Side-chain replacements in a nanobody designed against TsaE

The surface covered by this nanobody was an exposed beta strand and a neighbouring acidic, largely helical stretch, with a few hydrophobic side chains between them. It belonged to TsaE, a tRNA threonylcarbamoyladenosine biosynthesis protein from Bacillota. Nothing here was measured: the structures were predicted, and every binding outcome was inferred from them.

Target sequence: MYKYISKNEKETNEFAKKISKALKKGYVISLKGEMGAGKTTFTKMIADSLNIKDNVTSPTFSLVNTYYGNIELNHLDLYRLEDESEVETIDIDNYYYPSGVTIVEWAERALNYLPRDYIEISINKLGETEREFVIEGKNNKEKELIERLK

Starting nanobody: QVQLQESGGGLVQPGSSLRLSCAASGFTFDDYNMHWVRQAPGKGPEWVSIIRGYNGRTNYATSVKGRFSISRDNPSKTLYLQMNSLRPEDSAVYYCARTDTPKRRHVGPFDFDYRGQGTQVTVSS

In silico complex, binder last:
């Protein structure tokens, strides 16, 4: 298990930089947390650390935004899915078995499509500005990421 | 020019079978995942089935699983949908569609880069 406690946005950005340096091609990261936990903000910070020059935004009406920096970053937000099978219309395998990395918000809206060896990062609100980031280490890719964060 | 043209629709009774065809041209058909999507009047689009170019693997919407079968014939560049045990709720315009290429930066649901004009299927007693 790996935990990081952030007091404010600056410390969250420092953690995003650590995550960005530890990413490997083929990683699929599910950001888990309630509405307002900071999933999109954290994704923007990771993208910035990957030298992505585009304005990274939440895909309000799209499912996928793909960006190119130090590595390819696929950003998925499944919040607005009406049915999990709609991910078939975007060829979800391109993003769940990526050549770069994938960060997905609200992956539980299509849980049956997640690859077996995905990385879950849980974001828990501890207070107004305080966040806890947790990686359980429940599979080989989570364990690998934890080692690379050291 | 990429072209997709559906055919094989018609008016049938409940319990009937139909086979839809989609003739493709203007692209390397073998390389692309192909889909069937349907849209009933006054309703949003509904995804029906996929057959993947890379490995030929298929998947189906729950509403049609066990009744519909997607297939492709790469030499003739033709996609098929075998529809068995048709029900009134299967009535819709059926479209074949090609998934966007890997280079698109923004992709939404049902945001296929090409689809045909559709073929009407009507199931009524």
């Amino acid at each position: 298990m790996y935990k990081y406690i952030s007091k404010n946005e600056k410390e969250t950005n420092e953690f995003a930089k650590k995550i960005s340096k530890a990413l490997k091609k083929g990683y699929v990261i599910s950001l888990k947390g309630e509405m307002g936990a900071g999933k999109t903000t954290f994704t923007k910070m990771i993208a910035d650390s990957l030298n992505i020059k585009d304005n990274v935004t939440s895909p309000t009406f799209s499912l996928v935004n793909t960006y190119y920096g130090n590595i390819e970053l696929n950003h998925l937000d499944l919040y607005r899915l009406e049915d999990e099978s709609e991910v078939e219309t975007i060829d979800i395998d391109n993003y769940y078995y990526p050549s770069g990395v994938t960060i997905v918000e609200w992956a539980e809206r299509a849980l049956n499509y997640l690859p077996r060896d995905y990385i879950e990062i849980s974001i828990n609100k501890l207070g107004e500005t305080e966040r806890e980031f947790v990686i359980e280490g429940k599979n080989n890719k989570e364990k690998e990421l934890i080692e690379r964060l050291k | 020019q990429v072209q997709l043209q559906e055919s094989g629709g018609g008016l049938v009774q409940p319990g009937s079978s139909l086979r839809l065809s989609c003739a493709a041209s203007g692209f390397t058909f073998d390389d692309y995942n192909m889909h069937w999507v349907r849209q009933a009047p006054g309703k949003g689009p509904e995804w029906v089935s996929i057959i993947r170019g890379y490995n030929g693997r298929t998947n189906y919407a729950t509403s049609v699983k066990g009744r519909f079968s997607i297939s492709r014939d790469n030499p003739s560049k033709t996609l098929y949908l075998q529809m068995n045990s048709l029900r009134p709720e299967d009535s819709a315009v059926y479209y074949c569609a090609r998934t966007d290429t890997p280079k698109r930066r923004h992709v939404g649901p049902f945001d296929f880069d090409y689809r045909g004009q559709g073929t009407q299927v009507t199931v009524s007693s």

Numbering runs sequentially along each chain and follows no antibody scheme. Initially, the binder's CDR3 lay along target Val64 to Thr66 and rested against Leu63, Thr89 and Ile90. Its CDR1 and CDR2 met the target's acidic Glu88, Asp91 and Asp93. Each mutant was built on the incumbent, the best design up to that point, and compared with it.

H106N, in CDR3, left the modelled interaction essentially unchanged. Binder His106 had hydrogen-bonded to target Asn65 and packed against it. The smaller asparagine kept the hydrogen bond without the packing, suggesting that the ring added little. The starting design remained the incumbent.

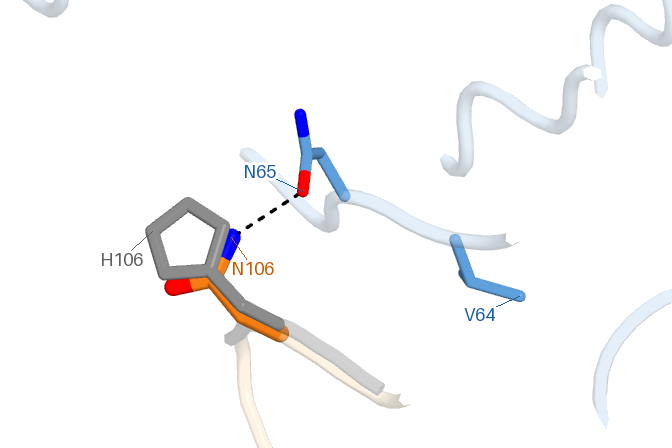
H106N beside target Val64 and Asn65, with the old side chain in gray, the new one in orange and target residues in blue. Only one of the repeated predictions is pictured each time, with dashes for its possible hydrogen bonds; the discussion ignores those that don't recur across predictions.

The mutant combining I50Y and N59I in CDR2 with P109Y and F110H in CDR3 was far less likely to bind, by the model. Binder Ile50 had only grazed the target, but Asn59 had hydrogen-bonded to target Glu88, Pro109 had rested on Leu63, and Phe110 had lain against Glu86 and Thr89. The mutant could not be placed reliably, so there were no new contacts to interpret.

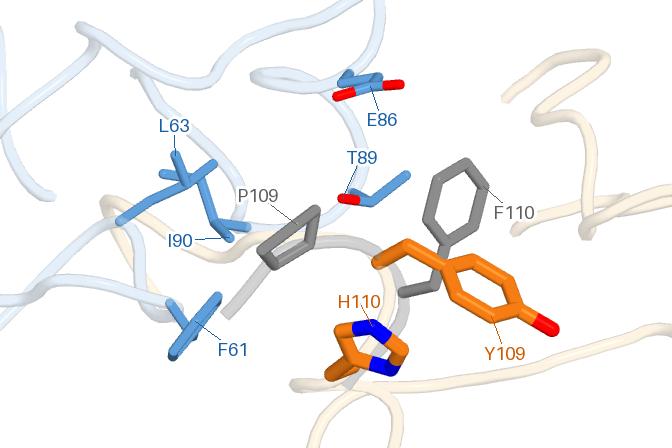
P109Y and F110H laid onto the incumbent's pose, near target Leu63, Glu86 and Thr89.

R52Y, N59K, T99N and R104S together were predicted to bind much more weakly. In the incumbent, Arg52 formed salt bridges with target Glu88 and Asp93, Asn59 and Thr99 hydrogen-bonded to target Glu88 and Asp91 respectively, and Arg104 was peripheral. No dependable complex emerged. Disrupting the polar network over the acidic patch was a plausible cause.

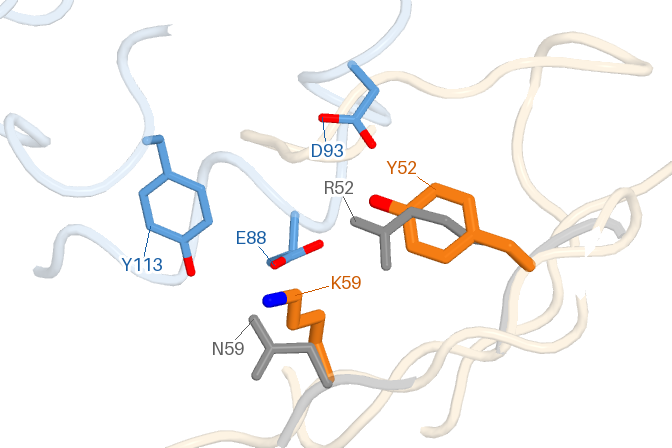
N59K and R52Y superimposed on the incumbent's pose, with target Glu88, Asp93 and Tyr113.

With P109G alone, the modelled interaction became much weaker. The proline's contact with target Leu63 gave way to no trustworthy binding arrangement at all. Glycine removes both a nonpolar ring and a restraint on the backbone, so the loss may have involved packing, the shape of CDR3, or both.

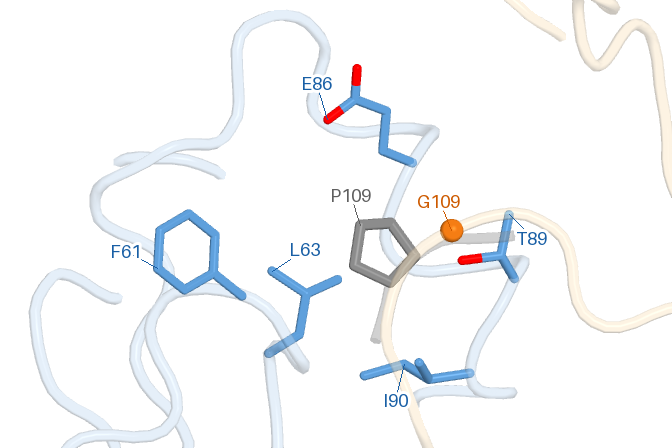
P109G with target Phe61, Leu63 and Ile90.

A mutant carrying I50L, N59S, V107E and F110R was far inferior by the score. Binder Val107 had paired its backbone with target Val64 and packed on Ile90, while Phe110 covered target Thr89. Burying charges in their places could have been costly, but the mutant's position was uncertain and the CDR2 replacements might also have contributed.

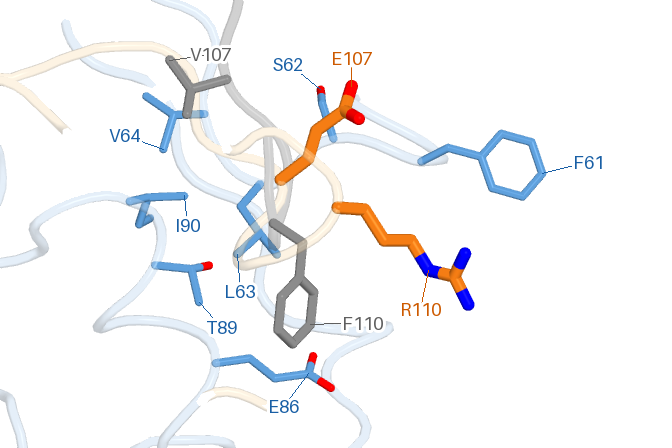
V107E and F110R laid onto the incumbent's pose, near target Val64, Thr89 and Ile90.

Combining I50Y, R104G, R105N and F110D made binding much less likely, by the model. Binder Arg105 had made a salt bridge to target Asp54 and a backbone hydrogen bond with Thr66. Asparagine removed that charge, and aspartate at 110 would have put an acid near target Glu86. Without a credible docked structure, neither explanation could be checked.

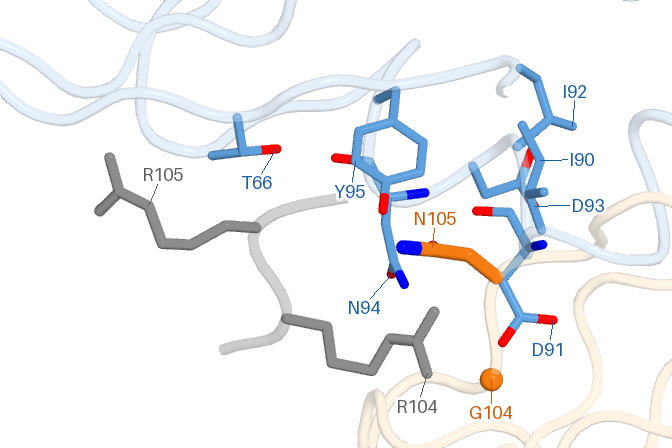
R105N and R104G superimposed on the incumbent's pose, with target Thr66 and Ile90 through Tyr95.

The pair R104K and F110S was predicted to bind far more weakly. Binder Arg104 had merely brushed target Thr66, and lysine preserved its charge, whereas serine removed the aromatic ring that had covered target Glu86 and Thr89. That made F110S the likelier cause, although it was not isolated and the prediction settled on no clear complex.

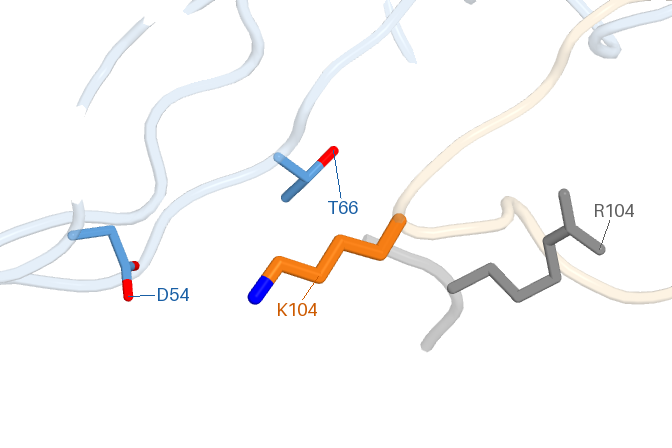
R104K near target Asp54 and Thr66.

For N59V with P109W, the modelled interaction was much weaker. Valine could not reproduce the side-chain hydrogen bond to target Glu88, and tryptophan was perhaps too bulky for the proline's place against target Leu63. Again the nanobody had no well-defined position, and the starting design stayed the incumbent.

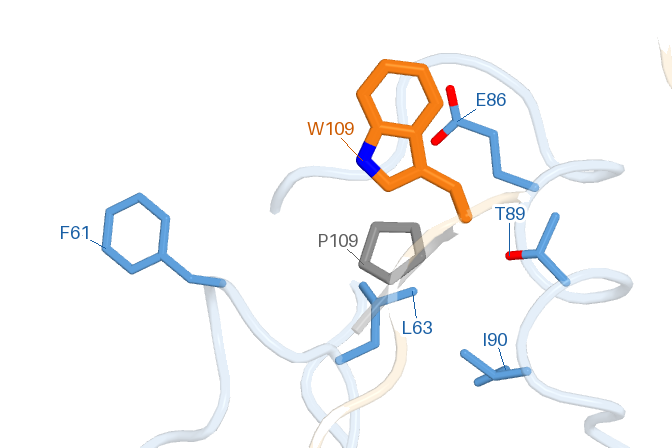
P109W with target Phe61, Leu63 and Ile90.

T99F, near the start of CDR3, was predicted to bind more tightly. Threonine had hydrogen-bonded to target Asp91 and packed against it. Phenylalanine gave up that bond but spread across Thr89, Ile90 and Asp91. Nearby, binder Phe110 now bonded to target Thr89 backbone to backbone, while binder Phe112 lost its packing there. The broader nonpolar contact apparently outweighed the losses, and this mutant became the incumbent.

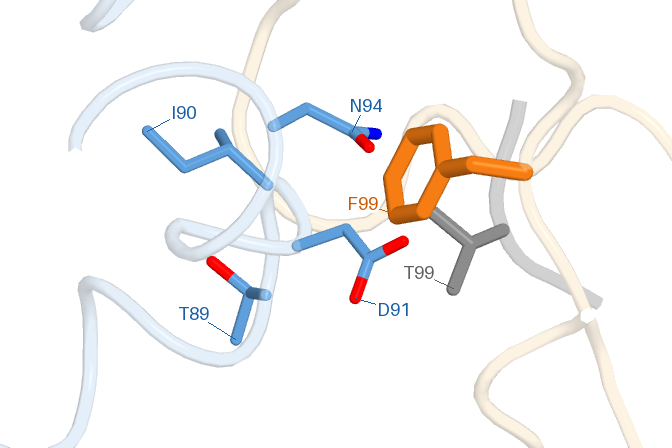
T99F with target Thr89, Ile90 and Asp91.

F99R, H106N, V107T and F110L, all in CDR3, gave a mutant that was inferior by the score. Arg99 hydrogen-bonded to the backbone of target Thr89 but packed only on Ile90. Thr107 lost valine's hold on target Val64 and Ile90, Asn106 made only glancing contacts, and Leu110 stayed against Thr89 without the backbone bond. Binder Arg104 took over the Asp54 salt bridge from Arg105, which also let go of target Thr66. The loop seemed to have rearranged into a poorer fit, and the mutant was not kept.

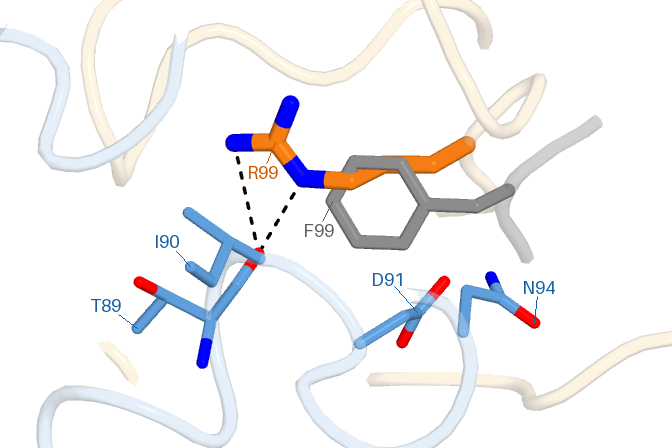
F99R with target Thr89, Ile90 and Asp91.

With T101H and K103P in CDR3, the modelled interaction got stronger. Thr101 had made no consistent contact, and histidine just reached target Asn94. Pro103 retained lysine's backbone hydrogen bond to target Tyr68 and its packing on Asn94 and Tyr95, but lost the salt bridge to Glu72. Binder Pro109 gained contact with target Ser62, while hydrogen bonds to target Val64 and Asn65 disappeared. These contacts did not readily explain the gain, though proline may have stiffened the loop in a useful shape. Both replacements joined T99F in the incumbent.

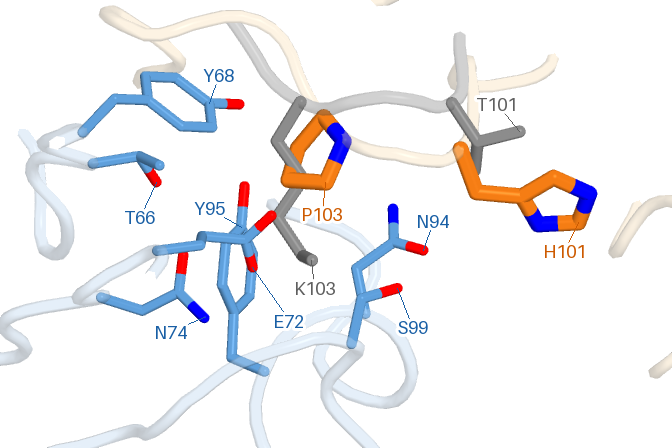
K103P and T101H with target Tyr68, Glu72, Asn94 and Tyr95.

R52Y on its own was predicted to bind much more weakly. Tyrosine still hydrogen-bonded to target Glu88 and packed on Asp93, but a neutral side chain could not replace the salt bridges to them. Contacts shifted elsewhere too: binder His106 regained its bond to target Asn65, and Asp100 lost one to target Asn94. The result pointed to arginine's charge pairing as an important anchor, and Arg52 stayed.

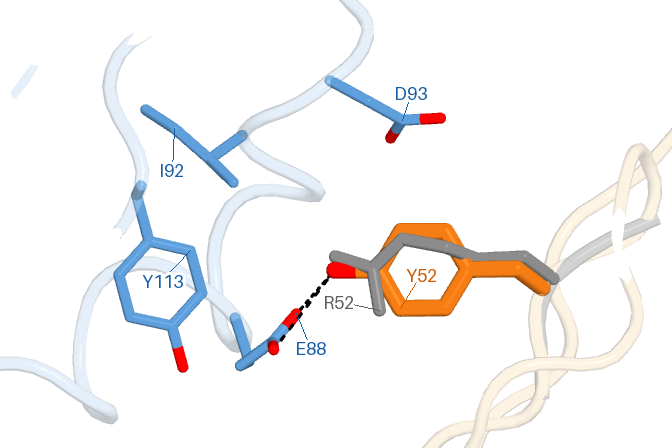
R52Y with target Glu88, Asp93 and Tyr113.

The combination of H35K, R52K, G108W and P109T proved far inferior by the score. Binder His35, in CDR1, and Gly108 had made little contact, whereas Arg52 had bridged the acids and Pro109 had nestled against target Ser62, Leu63 and Ile90. No reliable placement was found. Lysine might not have matched arginine's reach and geometry, but losing the proline could equally have accounted for the result.

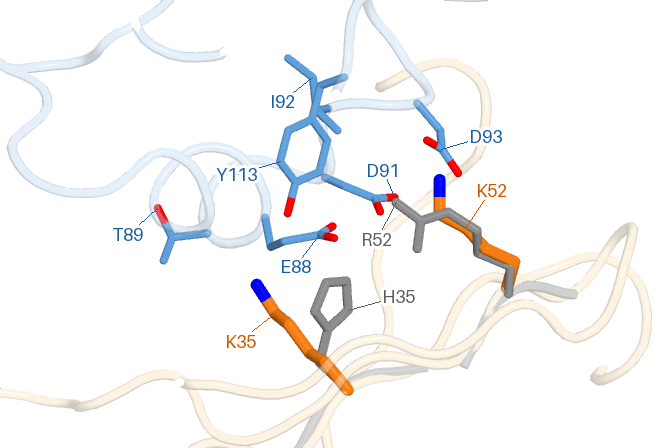
R52K and H35K laid onto the incumbent's pose, near target Glu88, Asp91 and Asp93.

D111R, in CDR3, was less likely to bind, by the model. Aspartate had only skimmed target Thr89, arginine found no lasting partner, and binder Val107 gained packing on target Val64. The contacts did not explain the decline, and the incumbent stood.

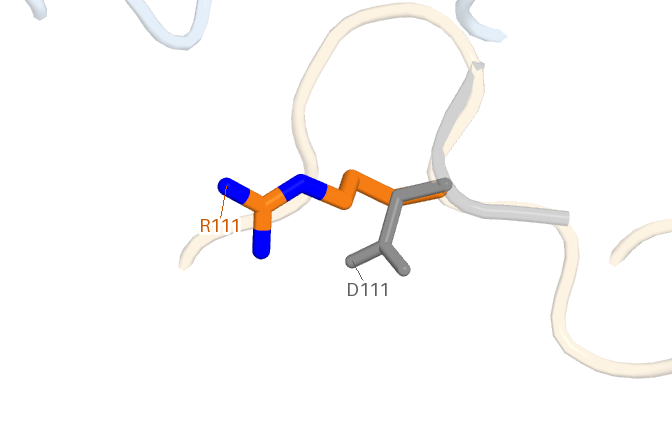
D111R, with no target residue close enough to be drawn.

The mutant with H35N, R105E, H106N and G108R was predicted to bind more tightly. Arg108 packed on target Ser62, which glycine had scarcely reached. Glu105 remained against target Tyr68 but gave up the Asp54 salt bridge and the Thr66 backbone bond. Asn35 stayed marginal near target Glu88, and Asn106 had no persistent contact. The new packing may have helped, but no replacement could be credited individually, and the contacts gave only a partial explanation. All four were carried forward.

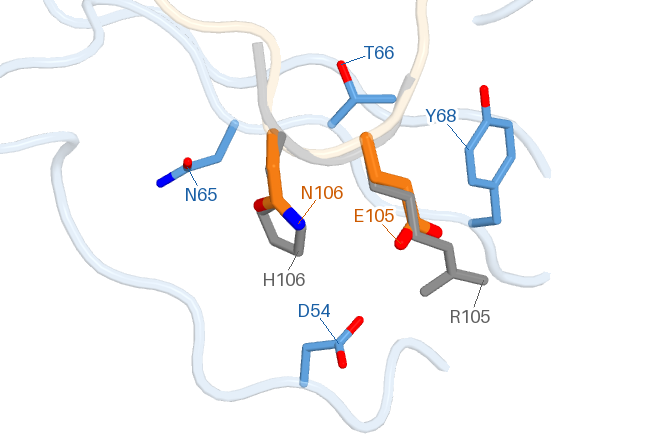
R105E and H106N with target Asp54, Asn65, Thr66 and Tyr68.

The best design overall therefore carried H35N, T99F, T101H, K103P, R105E, H106N and G108R. It was far superior to the start by the score, and its interface was predicted with confidence.

Final nanobody: QVQLQESGGGLVQPGSSLRLSCAASGFTFDDYNMNWVRQAPGKGPEWVSIIRGYNGRTNYATSVKGRFSISRDNPSKTLYLQMNSLRPEDSAVYYCARFDHPPRENVRPFDFDYRGQGTQVTVSS

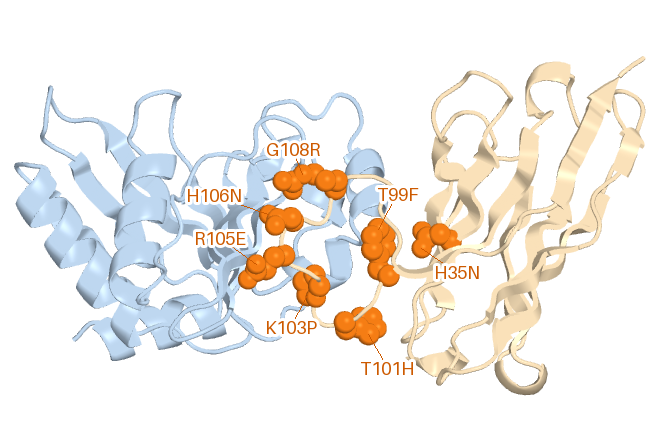
The whole final complex, with the target in pale blue, the binder in pale orange and side chains that differ from the start as orange spheres.

On the target's acidic patch, the predictions favored arginine at binder position 52, paired with Glu88 and Asp93. Neutral hydrogen-bonding residues flanked it, Asn33 facing target Asp91 and Asp93 and Asn59 facing Glu88 and Tyr113, though neither was tested alone. Around target Leu63, Thr89 and Ile90 they favored nonpolar packing. Single replacements supported an aromatic ring at binder position 99 and proline at 109, while the case for Val107 and Phe110 rested on combined mutants. Framework Trp47 also lay against the helix but was never varied. Proline at 103, introduced alongside His101, suited the surface at target Asn94 and Tyr95.

The predictions argued against giving up Arg52 or Pro109, against arginine at 111 and, less directly, against polar or charged side chains at 107 and 110. Binder positions 105 and 106 were more forgiving, since the modelled interaction strengthened even as their hydrogen bonds to the target's strand were lost.